The target is a GCN5-related N-acetyltransferase from Aurantimonadaceae. The site considered here consists mainly of its β-strands, with adjoining loops and a small piece of helix.

Target sequence: MRDELICAGDDDEELRTRRLALRTPTVADAPVIARHLSDYDVVSMLSRVPWPYEMEDAEDFLREIASRPENAIFAITLRETGDLIGICGLHRAQNGRAELGYWLAQDFWGAGYGTEAVQKLIDYGFEILKLGRIDVSCRVVNDASRHLIRKCGFAFVGPGMIESLASGRVASEHYMLDKCSWRSIRMWGR

Starting minibinder: MLSEETKKRFKVFDEWFEENPNFPPPYDDFYKSIKDYVSKRLNIDDDEFREYMKEYMYYVEENK

Modelled complex:
């Protein structure tokens, strides 16, 4: 059974899971994003998030989302409270590919929220955006992200290096999921 | 403990990053670019590059 998909008229796009609503971030989200990203344990594992993270960085991020409609970027919110607990998205690339990125505020780690959000985003990417392939990476030291990535069905592509805004040059692992593999995972009862 | 020869070879990796400070994913374009550069500069094949890349990754993380 497919999870509930809600397409709010012309103004909103929202994806729903059992516990989460993935919605378009707005400028009003800047303070909560900045608060969550004042946590070095979160930011040090990300490649595109600067450190220290300032309110202006959150505002710039939100303006950039609005200026790049080809990307699908969502606030991860709890359905019960409306609280923003993270961000996830697909950054479109050429040839039907996109790079997946996500983070959760540290208080929300270890409860399956990341897997729940990322699985929904993957389905959206293949079903709605008609992608052929999704790529994702993590730092070699990020065991939690590696576990999530593998649990979501991504296959290891190889080692790599990233110039991270917060951490400088870091060693990374790169993964991919193509549409055929995604369909196979869906068949076996997600 | 890395040999001095290996450390000199790592400078070729560092040169690539200095010349490509904003080179972003996706992985295929990144890996091919650094592989082609390093393999040409060091006159090595793909298997040798993979070994040096693994050693370089370890070296970078050790110096964090």
């Amino acid at each position: 059974m497919r999870d509930e998909l809600i397409c709010a008229g012309d103004d909103d796009e929202e994806l729903r899971t059992r516990r989460l609503a993935l919605r378009t971030p707005t400028v009003a989200d800047a303070p909560v994003i900045a608060r969550h990203l004042s946590d070095y344990d979160v930011v040090s594992m990300l490649s595109r998030v600067p450190w220290p993270y300032e309110m202006e960085d959150a505002e710039d991020f939100l303006r950039e989302i609005a200026s790049r409609p080809e990307n699908a970027i969502f606030a991860i919110t709890l359905r019960e409270t409306g609280d923003l607990i993270g961000i996830c998205g697909l950054h479109r690339a050429q040839n039907g590919r996109a790079e997946l990125g996500y983070w959760l505020a540290q208080d929300f780690w270890g409860a399956g929220y990341g897997t729940e959000a990322v699985q929904k985003l993957i389905d959206y990417g293949f079903e709605i955006l008609k992608l052929g392939r999704i790529d994702v990476s993590c730092r070699v030291v990020n065991d939690a992200s590696r576990h999530l990535i593998r649990k979501c069905g991504f296959a290891f592509v190889g080692p790599g290096m990233i110039e991270s805004l917060a951490s400088g040059r870091v060693a990374s692992e790169h993964y991919m999921l193509d549409k055929c593999s995604w369909r196979s995972i869906r068949m076996w009862g997600r | 403990m890395l040999s001095e020869e290996t450390k000199k070879r790592f400078k070729v990796f560092d040169e690539w990053f200095e010349e490509n400070p904003n080179f972003p994913p996706p992985y295929d374009d990144f890996y091919k670019s650094i592989k082609d550069y390093v393999s040409k500069r060091l006159n090595i094949d793909d298997d040798e590059f993979r070994e040096y890349m693994k050693e370089y990754m370890y070296y970078v993380e050790e110096n964090k």

Structures and outcomes alike are computed, so a design's rank reflects its predicted interface and nothing measured at the bench. The starting binder, 64 residues long, cannot be placed reliably on the target. Each candidate is made from the best design so far, the baseline, and compared with it. All changes are in the binder.

## Candidate 1

Q: What happens with F23Y in a loop and M53L in helix 3?

A: The design ranks higher and becomes the baseline. It now has a defined position: Y23 lies against the target's M161, I162 and E163, hydrogen-bonding to the backbone of the first two, while L53 grazes target P159. Neither change can be credited separately.

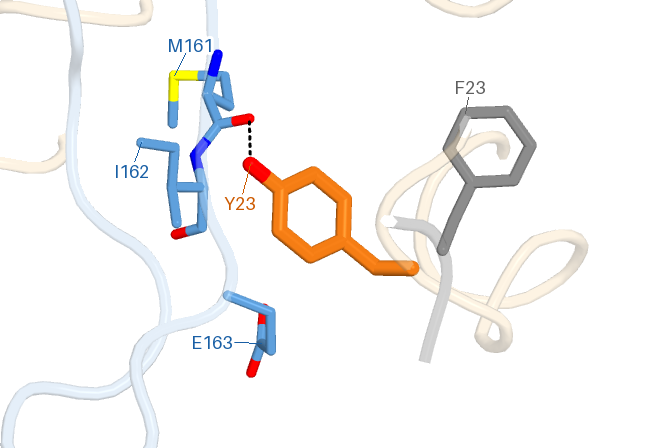
F23Y beside target M161, I162 and E163, with the old side chain gray, the new one orange and target residues blue. These views use one predicted model apiece and draw its polar contacts as dashes; only those that persist from model to model count as bonds in the text.

## Candidate 2

Q: How does E61R, a charge reversal in helix 3, fare?

A: It ranks far lower and is dropped. E61 forms a salt bridge with target R139, touches V140 and A171, and hydrogen-bonds to A171's backbone. With arginine, no reliable placement remains, plausibly because attraction to R139 turns into repulsion.

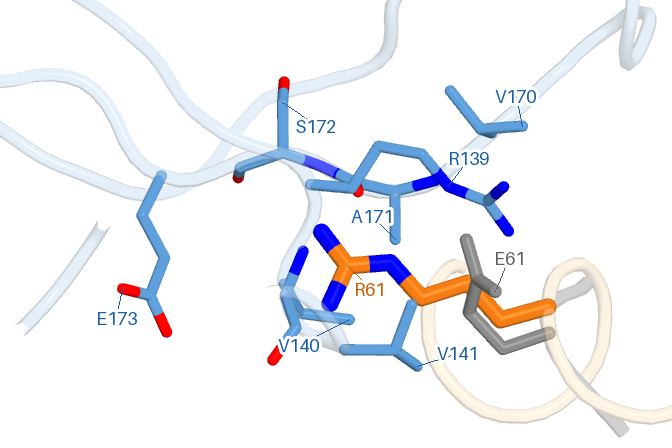
E61R overlaid on the baseline's pose, near target R139, V140 and A171.

## Candidate 3

Q: What does R50F do in helix 3?

A: It lifts the rank and is kept. R50 has no consistent partner, whereas F50 rests on target P159. Proline's nonpolar ring often pairs well with an aromatic face, which may explain the gain.

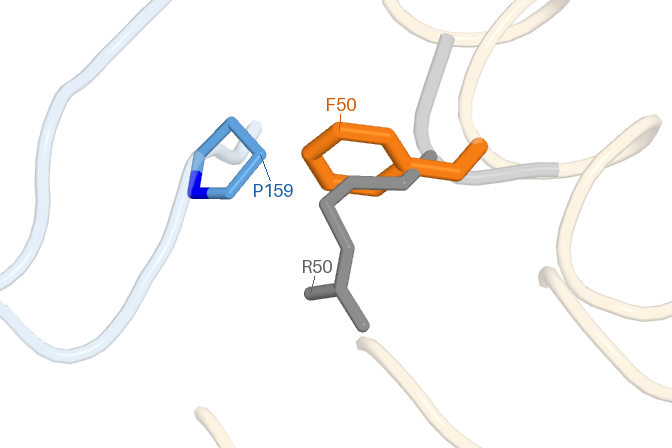
R50F beside target P159.

## Candidate 4

Q: What if M57A shortens a side chain in helix 3?

A: The candidate ranks higher and takes over as baseline. M57 touches the target's P159, M161 and A171; alanine reaches only A171. The binder's D14 and Y56 lose target R169, but F50 gains G158, and L53 and K54 settle against P159. Removing bulk may let the helix sit closer.

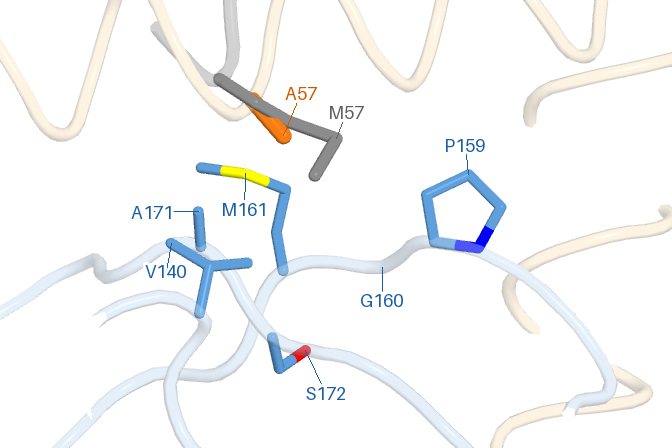
M57A among target P159, M161 and A171.

## Candidate 5

Q: How do Y27L in helix 2 and E61R work together?

A: They rank far lower, so neither is kept. The binder loses its defined position. Besides giving up E61's salt bridge, it loses a tyrosine that touches target V157 through P159 and H174 and hydrogen-bonds to P159's backbone. E61R is already damaging alone, so Y27L's share is unknown.

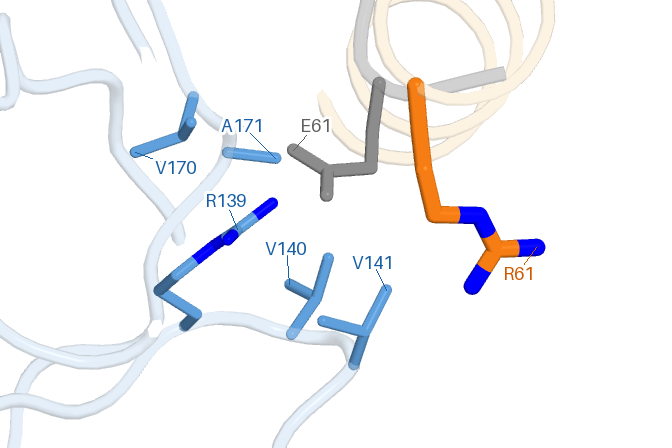
E61R near target R139, V140 and A171.

## Candidate 6

Q: What about F30M in helix 2 with K54Q in helix 3?

A: This pair ranks far lower, and the baseline stands. F30 ordinarily covers target G160 and M161, and K54 leans on P159; the candidate cannot be docked with confidence. Disturbing both contacts may be too much, though either change could be responsible.

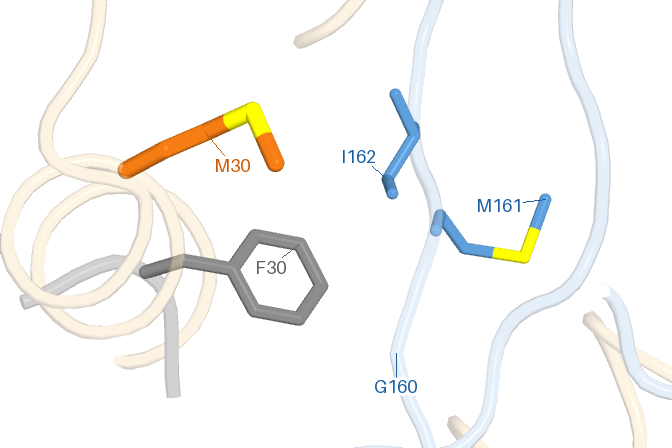
F30M beside target G160, M161 and I162.

## Candidate 7

Q: Where do Y23F in the loop and V60F in helix 3 leave the design?

A: It ranks higher, and both changes carry forward. By now Y23 has no stable target contact, nor does its replacement. V60 touches only target M161, while F60 also reaches R169, although A57 loses A171. The larger ring at 60 is the likelier cause, but it is not tested alone.

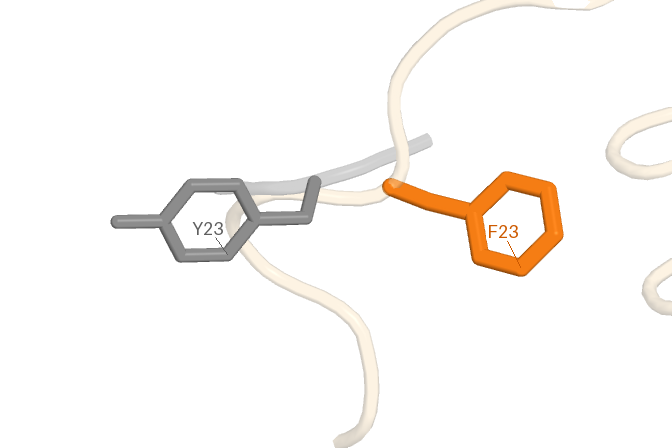
Y23F, with no target residue near enough to draw.

## Candidate 8

Q: What follows when K54G removes a side chain from helix 3?

A: The design ranks far lower, so K54 stays. Lysine lies against target P159, which glycine hardly reaches. Y27 and F50 also lose P159, and a hydrogen bond to its backbone passes from the binder's Y27 to Y31. In this baseline, lysine seems to support the packing around the proline.

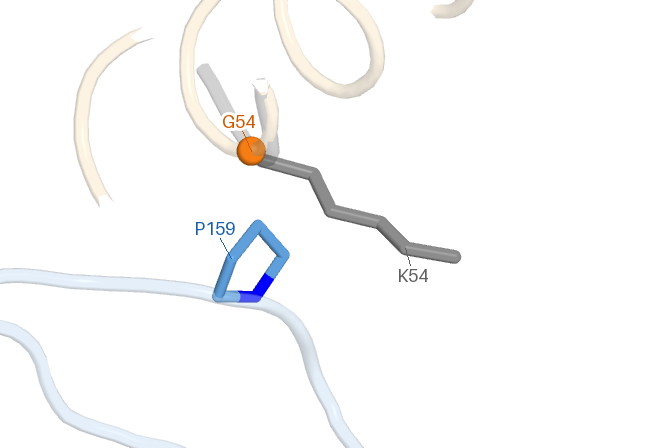
K54G beside target P159.

## Candidate 9

Q: And if K54G comes with W16Y in helix 1, D28E in helix 2 and L53F in helix 3?

A: The combination ranks higher and is the new baseline. F53 spans target P159, G160 and M161, where leucine meets only P159. Position 28 keeps its salt bridge to target R97, position 16 still has no regular partner, and G54 only skims P159. Y56 gains target M161, and F60 takes over V170 from K64. The broader ring at 53 may compensate for the missing lysine, so a change's cost can depend on its neighbours.

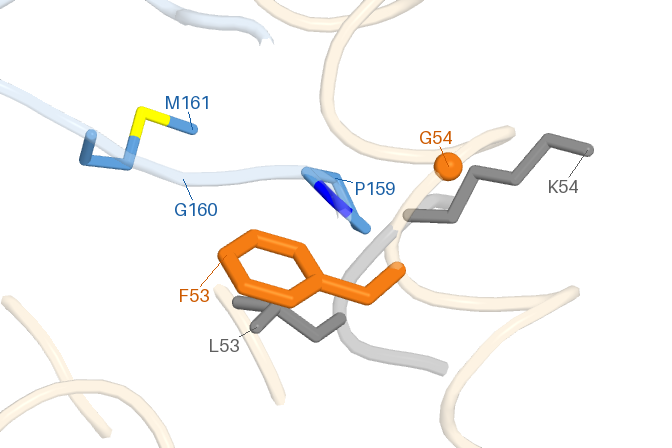
L53F and K54G beside target P159, G160 and M161.

## Candidate 10

Q: What is the effect of E28D alone, shortening the acid by one carbon?

A: A far lower rank, so glutamate stays. Both acids pair with target R97, but with aspartate, Y27 loses its contact with target P159 and its backbone hydrogen bonds to G158 and P159. Y31 engages V157 and G158 instead. Holding the bridge with a shorter side chain may pull helix 2 out of register in this baseline.

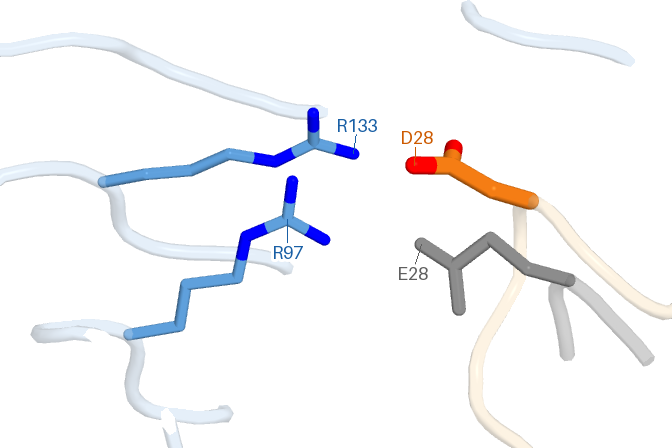
E28D near target R97 and R133.

## Candidate 11

Q: How does F53L fare by itself?

A: It ranks far lower and is discarded. Leucine retains target P159 but gives up G160 and M161, and Y27 again loses P159 and both backbone hydrogen bonds. F53 appears to both cover the strand and help keep Y27 seated.

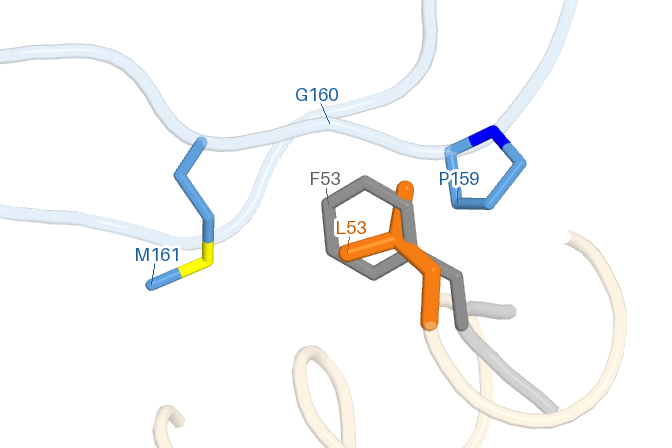
F53L beside target P159, G160 and M161.

## Candidate 12

Q: What does K64R do at the binder's C-terminus?

A: The rank is about the same, and the baseline keeps lysine. Either residue hydrogen-bonds to the backbone of target S167 and R169. Arginine also brings its positive charge near target R139, with no evident net cost.

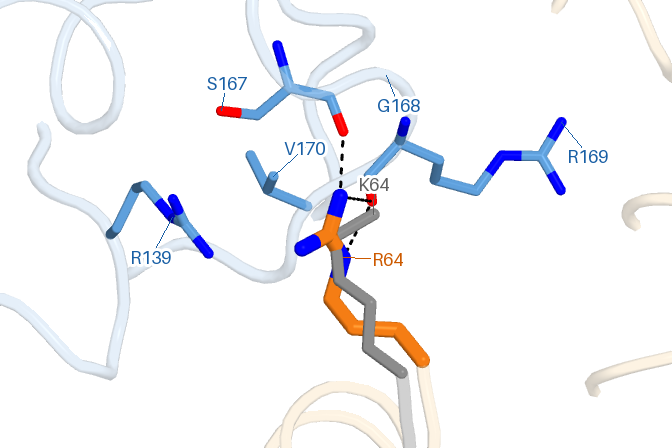
K64R near target R139, S167 and R169.

## Candidate 13

Q: What if E61F replaces the acid with an aromatic ring?

A: The candidate ranks far lower and is set aside, with no dependable placement. Although E61 touches the target's nonpolar V140, V141 and A171, phenylalanine can supply neither the R139 salt bridge nor the backbone hydrogen bond. Together with E61R, this suggests that the carboxylate itself matters.

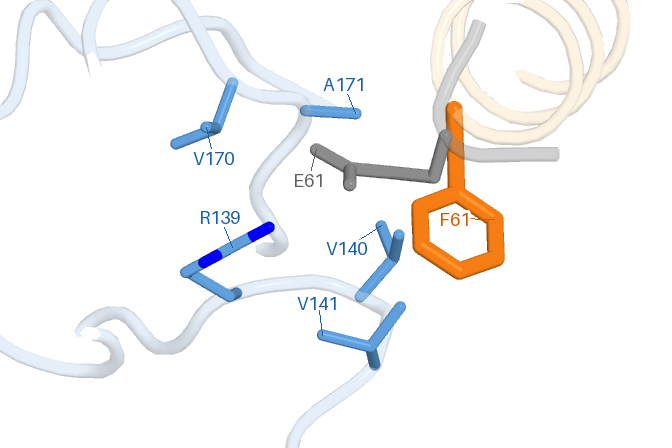
E61F near target R139, V140, V141 and A171.

## Candidate 14

Q: How do E28D and F53L behave as a pair?

A: They rank far lower, leaving the baseline unchanged. D28 bridges to both R97 and R133 on the target, but L53 covers only P159, and Y27 loses its backbone bonds as Y31 moves in. An extra salt bridge apparently cannot make up for those losses.

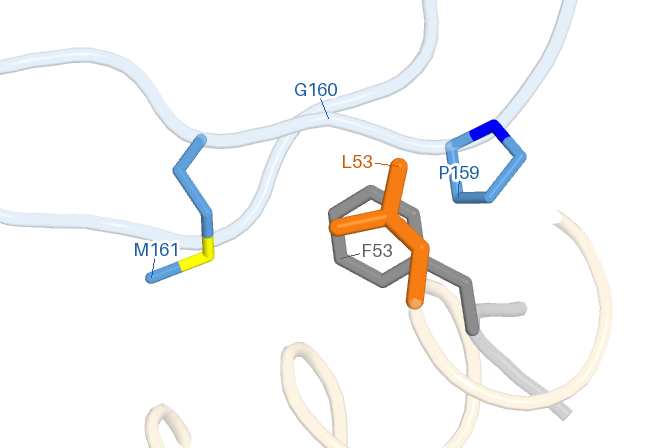
F53L with target P159, G160 and M161.

## Candidate 15

Q: What comes of rearranging helix 3 with F50Y, F53L, G54W and F60V?

A: The design ranks lower, and none is retained. W54 gains a footing on target F156, P159 and E173, but positions 50 and 53 retreat to P159 alone, and 60 to M161. Y58 loses target V140 and E173, Y27 loses its G158 bond, and E28 nears the like-charged target D135. Tryptophan may offset some losses, but the four effects cannot be separated.

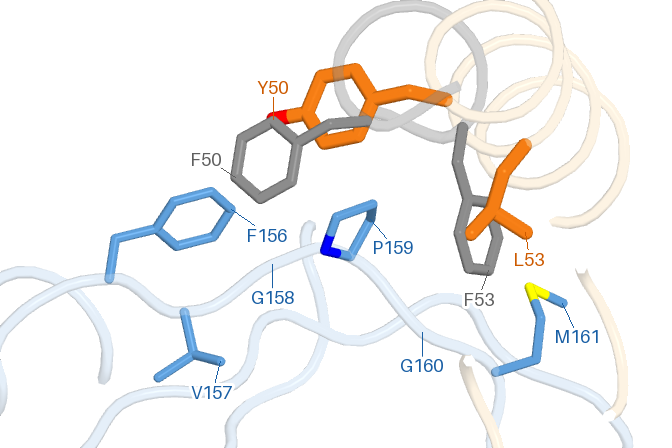
F50Y and F53L along target F156 through M161.

## Candidate 16

Q: What happens when Y16W accompanies F53L?

A: The pair ranks lower and is not adopted. L53 again meets only target P159, Y56 loses M161, and F60 loses V170. Y27 gives up its bond to G158 but keeps the one to P159. The drop is milder than with F53L alone, which direct contacts do not explain, since neither residue at 16 steadily touches the target.

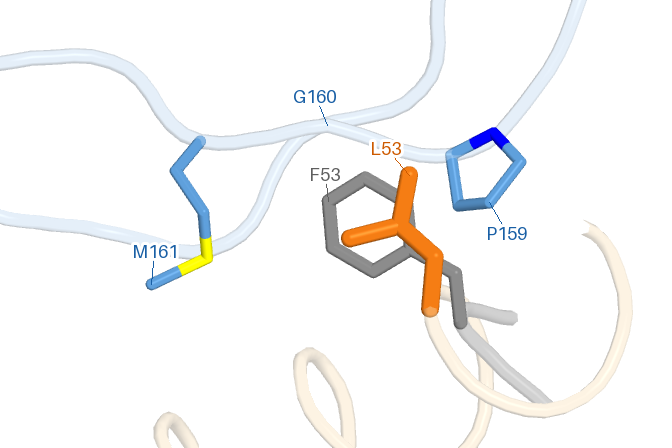
F53L next to target P159, G160 and M161.

## Candidate 17

Q: What does F30M do on its own?

A: It ranks about level, and F30 stays. Methionine keeps target G160, while both it and Y56 lose M161. This casts suspicion on K54Q in candidate 6, although the baseline differs there.

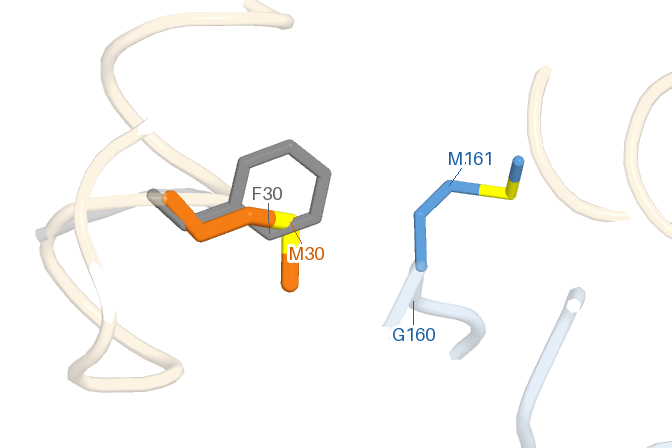
F30M beside target G160 and M161.

## What this target wants

The best design is candidate 9, which ranks far higher than the start and has a confidently predicted interface. It carries W16Y, D28E, R50F, M53F, K54G, M57A and V60F.

Final sequence: MLSEETKKRFKVFDEYFEENPNFPPPYEDFYKSIKDYVSKRLNIDDDEFFEYFGEYAYYFEENK

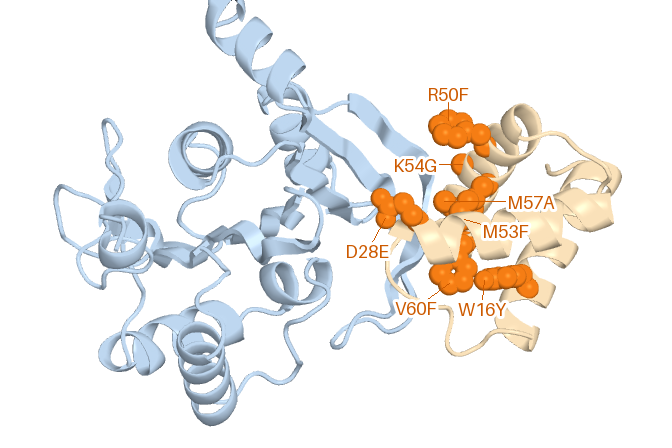
The final complex, with the target pale blue, the binder pale orange and side chains that differ from the start as orange spheres.

The predictions favor aromatic cover along the target strand around P159 and M161. The binder's F50 and F53 have the most direct support, with F60 extending the patch to target R169 and V170, and F17, F23, F30 and Y56 also surrounding M161. Alanine is preferred to methionine at 57. Tyrosine at 27 appears to set the register, since losing its hydrogen bonds to the target backbone repeatedly accompanies a lower rank.

They also favor two glutamates: E61 facing target R139, and E28 facing target R97. Methionine at 30 and arginine at 64 are tolerated. The changes to avoid, by these predictions, are a positive or aromatic residue at 61, aspartate at 28 or leucine at 53 in the final setting, and glycine at 54 without its accompanying changes.